# An antibody Fv against a GNAT family N-acetyltransferase

The surface covered by this Fv, on a GNAT family N-acetyltransferase from Bacilli, spans an acidic helix, several strands and their neighbouring loops. Tyrosines and aliphatic side chains lie among its charged groups.

Target sequence: MELIVKETSDLTNLELVKIFEARVKVFVVEQSCAYQEIDEYDTEAKHVILKDGEIIVAYTRIIEDQSKISFGRVLVTKNYRGKKYGQQILRETIKQINDNSDKTRIYISAQEYLEKFYSSFGFEKVSEMYLEDNIPHIDMVLNIKR

Starting Fv: VH: QVQLQESGPGLVKPSETLSLTCTVSGFSIKSGIHHWVRQAPGKGLEWLGVIRFLGPTKYNTPFTSRLTISVDTSKNQFSLKLSSVTAADTAVYYCARVWGNFDHHWGQGTLVTVSS VL: EIVLTQSPDFQSVTPKEKVTITCRASQSVINALHWYQQKPDQSPKLLIKHASILESGIPSRFSGSGSGTDFTLTINSLEAEDAATYYCQQTNSYPYTFGQGTKLEIK

The two are predicted to dock like this:
Amino acid sequence: MELIVKETSDLTNLELVKIFEARVKVFVVEQSCAYQEIDEYDTEAKHVILKDGEIIVAYTRIIEDQSKISFGRVLVTKNYRGKKYGQQILRETIKQINDNSDKTRIYISAQEYLEKFYSSFGFEKVSEMYLEDNIPHIDMVLNIKR
Amino acid sequence: QVQLQESGPGLVKPSETLSLTCTVSGFSIKSGIHHWVRQAPGKGLEWLGVIRFLGPTKYNTPFTSRLTISVDTSKNQFSLKLSSVTAADTAVYYCARVWGNFDHHWGQGTLVTVSS
Amino acid sequence: EIVLTQSPDFQSVTPKEKVTITCRASQSVINALHWYQQKPDQSPKLLIKHASILESGIPSRFSGSGSGTDFTLTINSLEAEDAATYYCQQTNSYPYTFGQGTKLEIK
């Protein structure tokens, strides 16, 4: 297993194509949810990738503004599910934010059914449920102590 | 800090084109969702439209034939052009930015008067 | 187009009282309903997003509730600085729309 962390500008064309292939396969094809999955936030994102050789095992996307930092697009590819790689990629993502950003809070828009998963990392629910692309979501926040 | 500042002529003659620019500092205009909103004197807020760097531009229905919103990444700016103006287009024009679902910023607003 | 109707249009209020402003949508907006405060000669300021989420830096005396078509903004002990016009906004469907506004004045 190899952990790769790169900004969009540091990815090769093939690396970017493989990331988008994995995301579209999970979030559009497997979830049967037609929406614009590749968006403007991808132009200046940080990509956290767990690889097995050339195969993407798990992935997150970190986006950061002057005042706030968030991550999303949390996935584990189908053949690697049920093996704790979701927990691993999330720990690595939080570590990357903690080590490389001055922000003290991480904001996420989580699918509601994953509330307990994110809570196990210390995220706290800060909203009632809302629909995004017809899927239930909640906002959650993790406070980072330095 | 993230700041948005509207700029452009305060007076526009009827039938001409109203042109405004929003200069954004503190972040890249390539991320986030950028809006124009206006408010006629003594009236409520009216959403005009939105632009994303890679997504479709959307306009409020009455403005689809007259309104163009565009982005200039080299200047970190987005712009509004409203053609064929009348006195009804006299308003304070605001630019605004939404980043993710979590961060919202508004400009100070600029008054544009349409008068001959 | 989704029409948002606020009630009341205007209210004169004594400090420390509880204030309730309502917003009714012509169609369900689920919870894509947001509340803004606007003071004279200032830009709008977001108070509440997604019906009930308090924006960072907003005093806890502000709260929001509701879903679907009926929404409420509550100020739980009015301060003099809360004199302003309040707008609801929906972002469930394009075009985005605002309510007509509710003006609060202090007695």

Binder residues carry the prefix VH or VL and are numbered sequentially along each chain; unprefixed residues are the target's. VH faces the helix around Y41, the stretch from I63 to S70 and the strand around I108, while VL covers S127 to L131.

Each variant is compared with the parent sequence, the best design up to that point. All structures and binding effects, however plausible, are computed rather than measured.

## VH D103I

In CDR-H3, VH D103 forms a salt bridge with K68 and a hydrogen bond with S67, although it lies near the like-charged D65. Within the binder, the change to isoleucine sharply decreases predicted affinity. No reliable binding geometry emerges, suggesting that the polar bonds outweigh any repulsion.

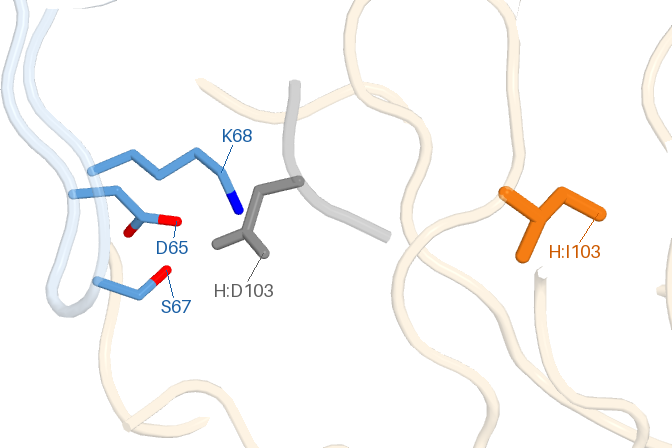
VH D103I overlaid on the parent pose near D65, S67 and K68, with the old side chain gray, the new one orange and target residues blue. Dashes in these pictures mark polar contacts in a single prediction; the description keeps to bonds found in a majority of the models.

## VH G32W

VH G32, in CDR-H1, only grazes E40 and Y41. The mutation to tryptophan severely compromises modelled affinity. The Fv's placement becomes uncertain, perhaps because an indole cannot fit so near the helix.

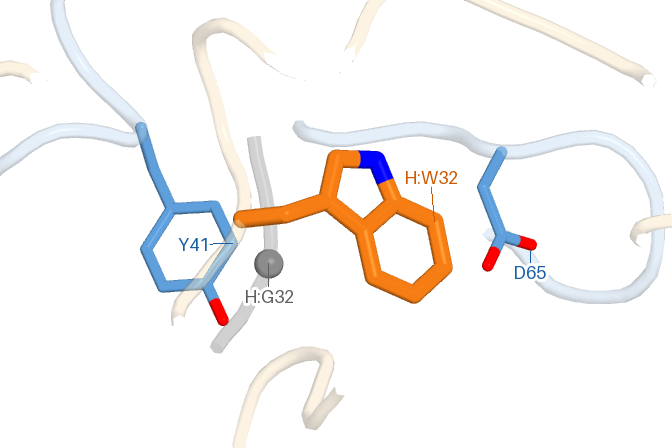
VH G32W with target Y41 and D65.

## VH R52K

VH R52, in CDR-H2, lies against E40 in a salt bridge. Lysine here is predicted to strongly disfavor complex formation. The complex cannot be modelled with confidence although the charge is kept, so arginine's reach or flat guanidinium group probably matters.

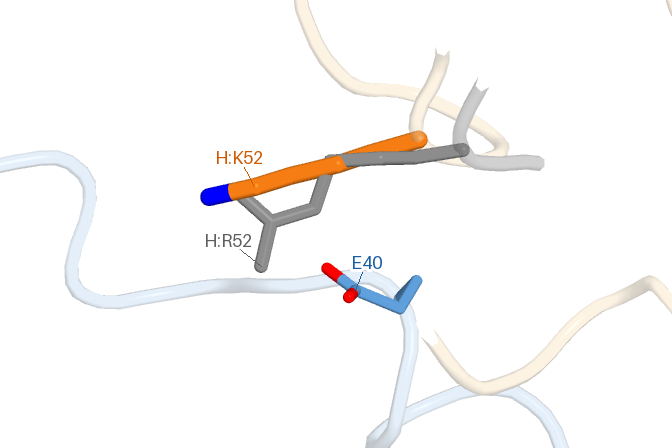
VH R52K with target E40.

## VL I53T

VL I53, in CDR-L2, rests against S127. The change to threonine increases the binder's predicted affinity, and the swap joins the parent sequence. Threonine keeps the contact, while VH L54 loses touch with T43. A smaller, polar side chain may better suit this polar loop.

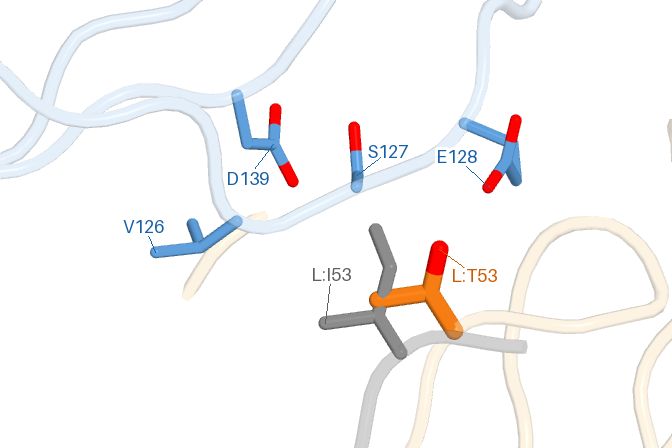
VL I53T with target V126, S127, E128 and D139.

## VH K30Y

In the current parent sequence, VH K30 of CDR-H1 just brushes E40, T43 and E44. The tyrosine mutation greatly compromises computed affinity. No dependable structure results; the lysine may offer the acidic helix an attraction that needs little direct contact.

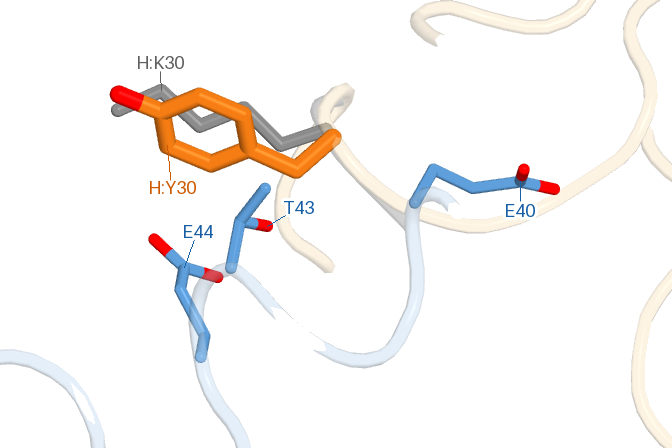
VH K30Y overlaid on the parent pose near E40, T43 and E44.

## VH S28K + VH F102Q

VH S28, in CDR-H1, hydrogen-bonds to E44, while VH F102, in CDR-H3, nestles among K68, Y107, I108 and S109. Lysine and glutamine in their respective places are expected to strongly disfavor complex formation. The binding geometry is unresolved. Loss of the ring is a plausible cause, but the two effects cannot be separated.

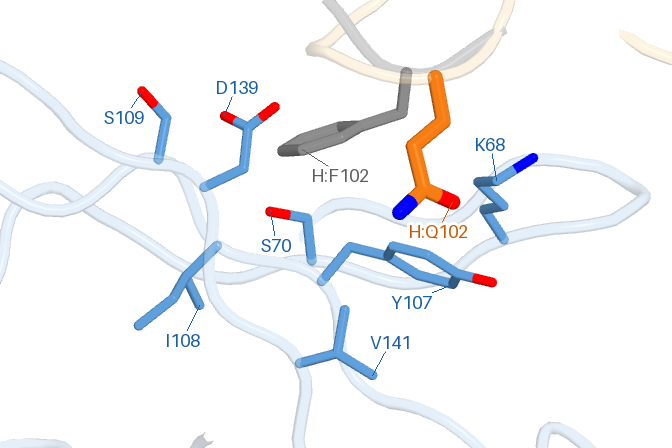
VH F102Q overlaid on the parent pose near K68, Y107, I108 and S109.

## VH F27K

VH F27, in CDR-H1, makes only glancing contact with D65. Changing it to lysine greatly decreases the binder's predicted affinity. The Fv finds no convincing placement. So slight a contact does not explain this, though the ring may support its own loop.

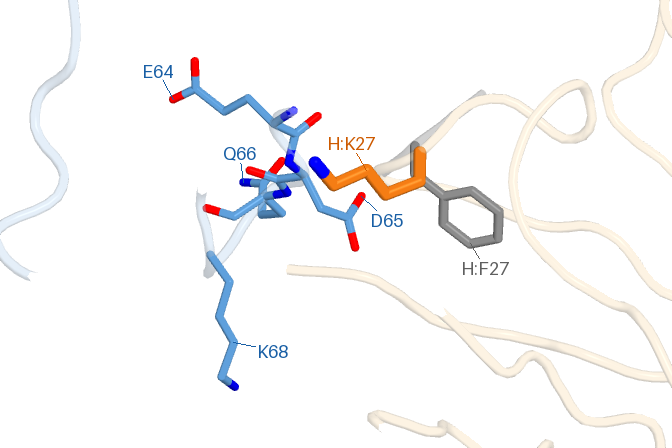
VH F27K overlaid on the parent pose near E64, D65, Q66 and K68.

## VH F102V

This swap alone replaces the VH F102 ring that lies against K68 and Y107 to S109. The valine mutation severely compromises predicted affinity. With no trustworthy complex modelled, hydrophobicity alone seems insufficient: valine is probably too short to span the site.

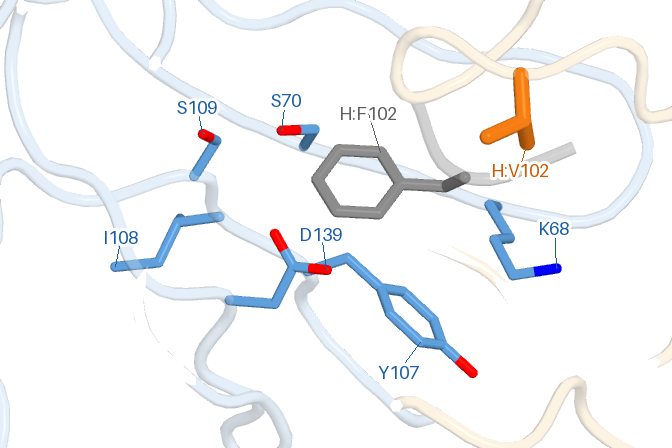
VH F102V overlaid on the parent pose near K68, Y107, I108 and S109.

## VH V98S

VH V98, in CDR-H3, scarcely reaches Y41. Serine here is predicted to disfavor complex formation heavily. The binding mode becomes uncertain, and target contacts offer little explanation; valine may instead brace the loop from within.

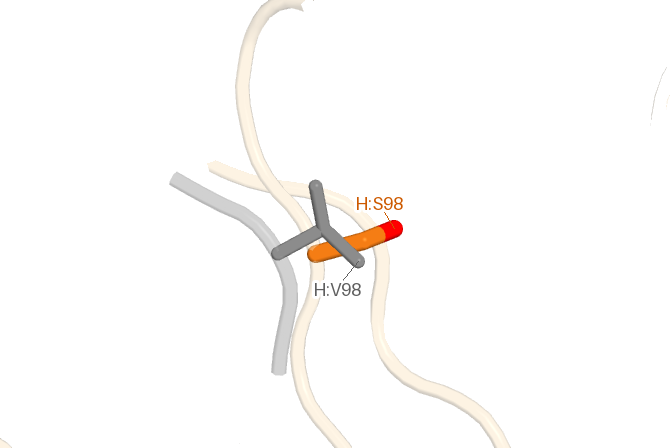
VH V98S overlaid on the parent pose, with no target residue close enough to draw.

## VL I30L + VL N31T

In CDR-L1, VL I30 touches L131, while VL N31 lies against Y130 and hydrogen-bonds to the M129 backbone. The change to leucine and threonine increases modelled affinity, and both swaps are carried forward.

Both packing contacts persist, but VL T31 bonds to the backbone of L131 instead. Elsewhere, VH K30 gains contact with E44 and VH L54 leaves D39. The shifted hydrogen bond may seat the loop better, though neither swap can be credited alone.

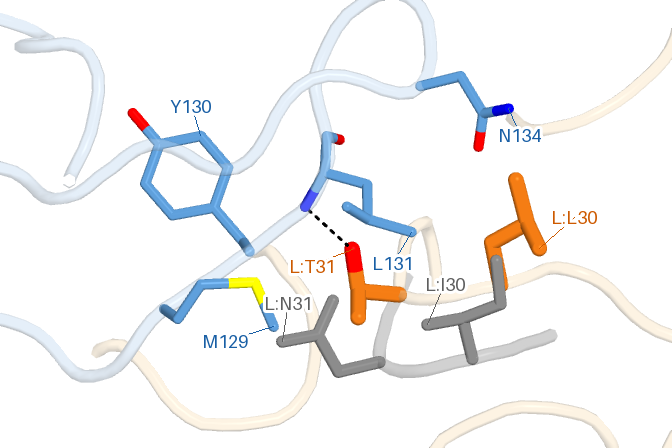
VL I30L + VL N31T with target M129, Y130, L131 and N134.

## VH G100L

VH G100, in CDR-H3, hydrogen-bonds to Y41 through its backbone. The leucine mutation greatly boosts predicted affinity and enters the parent sequence.

The backbone bond survives, and the new side chain meets Y41 and I63, probably filling a hydrophobic space that glycine leaves empty. Contacts also form between VH L54 and D39, VH W99 and I69, and VH F102 and D139, while VH S31 draws away from Y41.

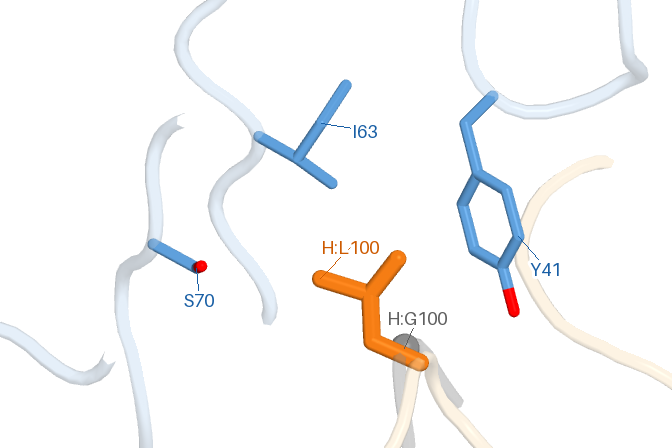
VH G100L with target Y41, I63 and S70.

## VH K30R

VH K30 now rests against E44. Arginine is expected to leave complex formation essentially unaffected, so the parent sequence keeps lysine. The E44 contact remains, VH S31 regains Y41 and VH L54 loses D39. Given the tyrosine result, a flexible, positive side chain appears to be what counts.

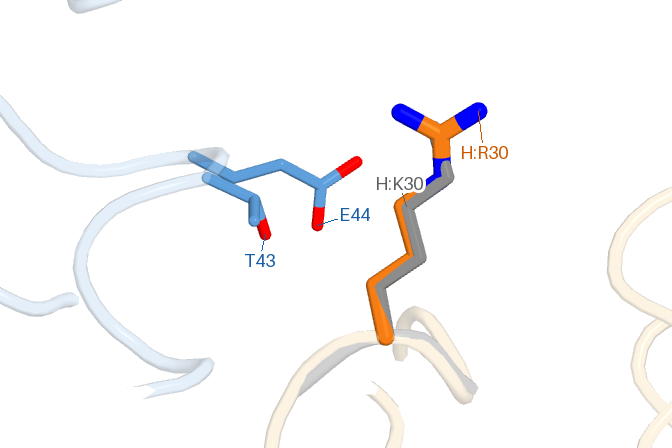
VH K30R with target T43 and E44.

## VL H50D

VL H50, in CDR-L2, leans against Y130. Within the binder, the change to aspartate steeply decreases computed affinity. Aspartate still touches Y130, but the hydrogen bond from VH N101 to that tyrosine disappears. A carboxylate may be a poor substitute for a ring here, especially facing an acidic target.

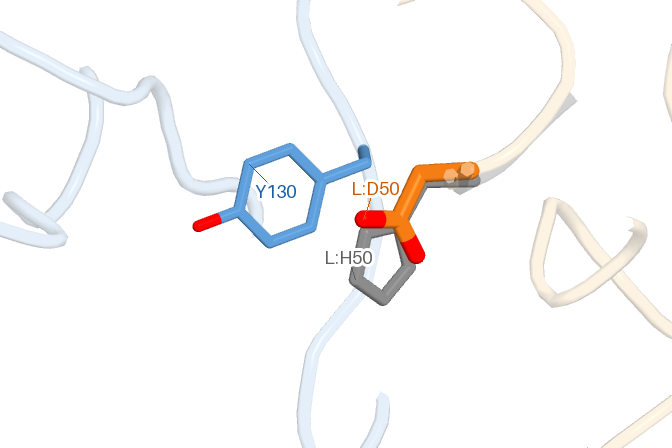
VL H50D with target Y130.

## VH R52Y + VH D103W

VH R52 and VH D103 form salt bridges with E40 and K68, respectively. Mutation to tyrosine and tryptophan badly compromises predicted affinity. No credible arrangement is found. Neither aromatic residue can replace an ion pair, though their shares of the loss are unknown.

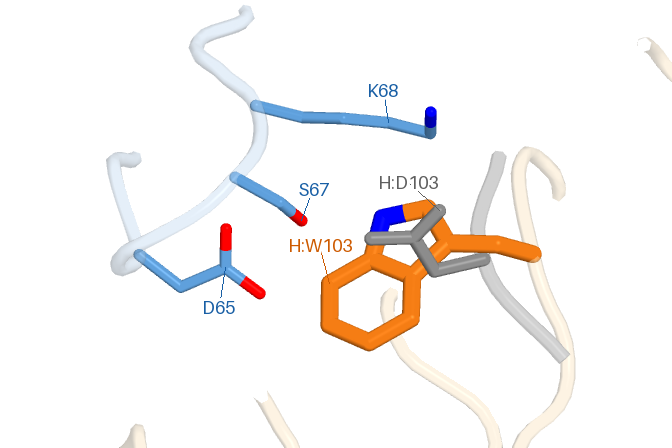
VH D103W with target D65, S67 and K68.

## VH S28R + VH F102Y

VH S28 bonds to E44, and VH F102 contacts K68, Y107 to S109 and D139. Arginine and tyrosine together are predicted to disfavor complex formation.

VH R28 makes a salt bridge with E44, while VH Y102 hydrogen-bonds to the I108 and S109 backbone but gives up packing against S109 and D139. The new bonds may not repay the cost of stripping water from polar groups, and either swap could be responsible.

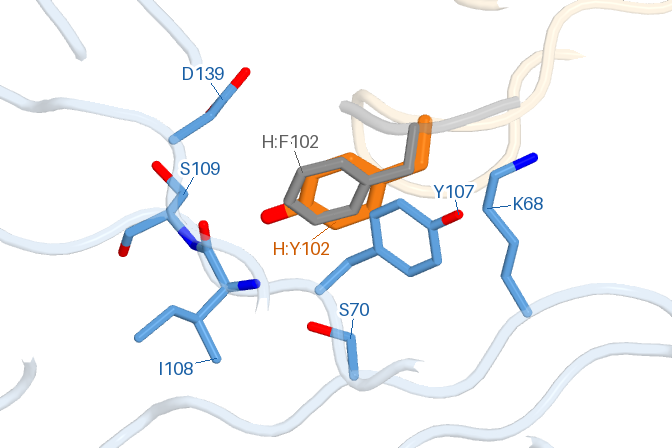
VH F102Y with target K68, Y107, I108, S109 and D139.

## VH S31F + VH F53R

VH S31, in CDR-H1, skims Y41, and VH F53, in CDR-H2, covers T43. The change to phenylalanine and arginine greatly decreases modelled affinity.

VH F31 reaches E40, Y41 and E44, and VH R53 hydrogen-bonds to T43. VH K30 gains a salt bridge with E44 and VH G32 a backbone bond to Y41, but VH S28 loses E44 and VH L54 loses D39. These contacts do not readily explain so large a decline.

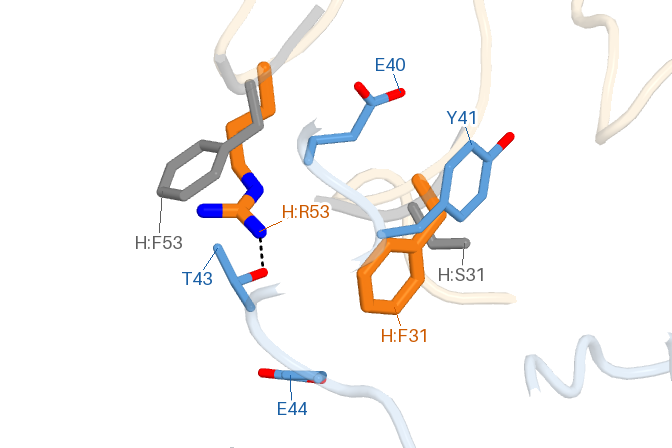
VH S31F + VH F53R with target E40, Y41, T43 and E44.

## VL T31S + VL N92E

VL T31 touches Y130 and bonds to the L131 backbone; VL N92, in CDR-L3, has no lasting target contact. Serine and glutamate together are expected to strongly disfavor complex formation. The Fv's position is left in doubt, possibly through the lost methyl group, the added negative charge or both.

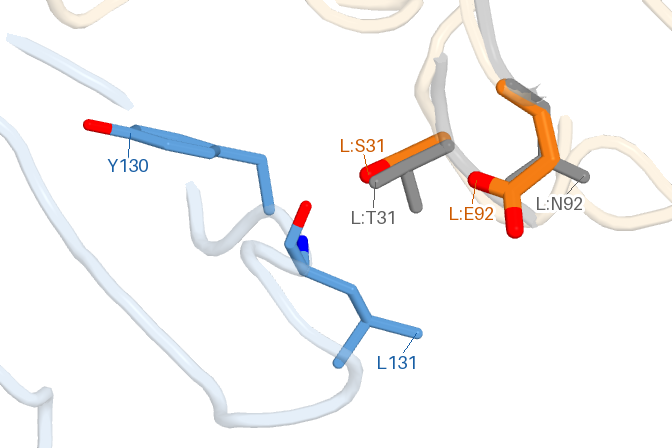
VL T31S + VL N92E overlaid on the parent pose near Y130 and L131.

## What this target wants from a binder

The best design carries VH G100L + VL I30L + VL N31T + VL I53T. It is predicted to bind far better than the start, through a confidently modelled interface.

Final Fv: VH: QVQLQESGPGLVKPSETLSLTCTVSGFSIKSGIHHWVRQAPGKGLEWLGVIRFLGPTKYNTPFTSRLTISVDTSKNQFSLKLSSVTAADTAVYYCARVWLNFDHHWGQGTLVTVSS VL: EIVLTQSPDFQSVTPKEKVTITCRASQSVLTALHWYQQKPDQSPKLLIKHASTLESGIPSRFSGSGSGTDFTLTINSLEAEDAATYYCQQTNSYPYTFGQGTKLEIK

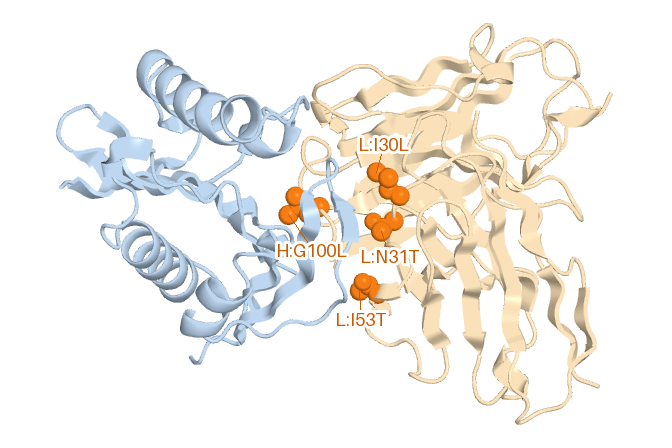
The final complex, with the target pale blue, the binder pale orange and side chains that differ from the start as orange spheres.

At the centre, the predictions favor substantial hydrophobic side chains in CDR-H3: VH W99 against I63 and I69, leucine at VH 100 against Y41 and I63, and phenylalanine at VH 102 beside Y107. Around these they favor matched charges, with arginine at VH 52 for E40, aspartate at VH 103 for K68, and lysine or arginine at VH 30 near E44. VH R97, never varied, pairs with D65.

On the light chain, they favor histidine at VL 50 against Y130, threonine at VL 53 against S127, and the leucine and threonine pair at VL 30 and 31 along L131 and Y130.

They argue against removing the salt bridges, adding great bulk at VH 32, placing an acid at VL 50, or making VH F27 or VH V98 polar merely because it touches little of the target. Extra contacts alone are an unreliable guide: the largest predicted gain comes from adding nonpolar packing while keeping an existing hydrogen bond.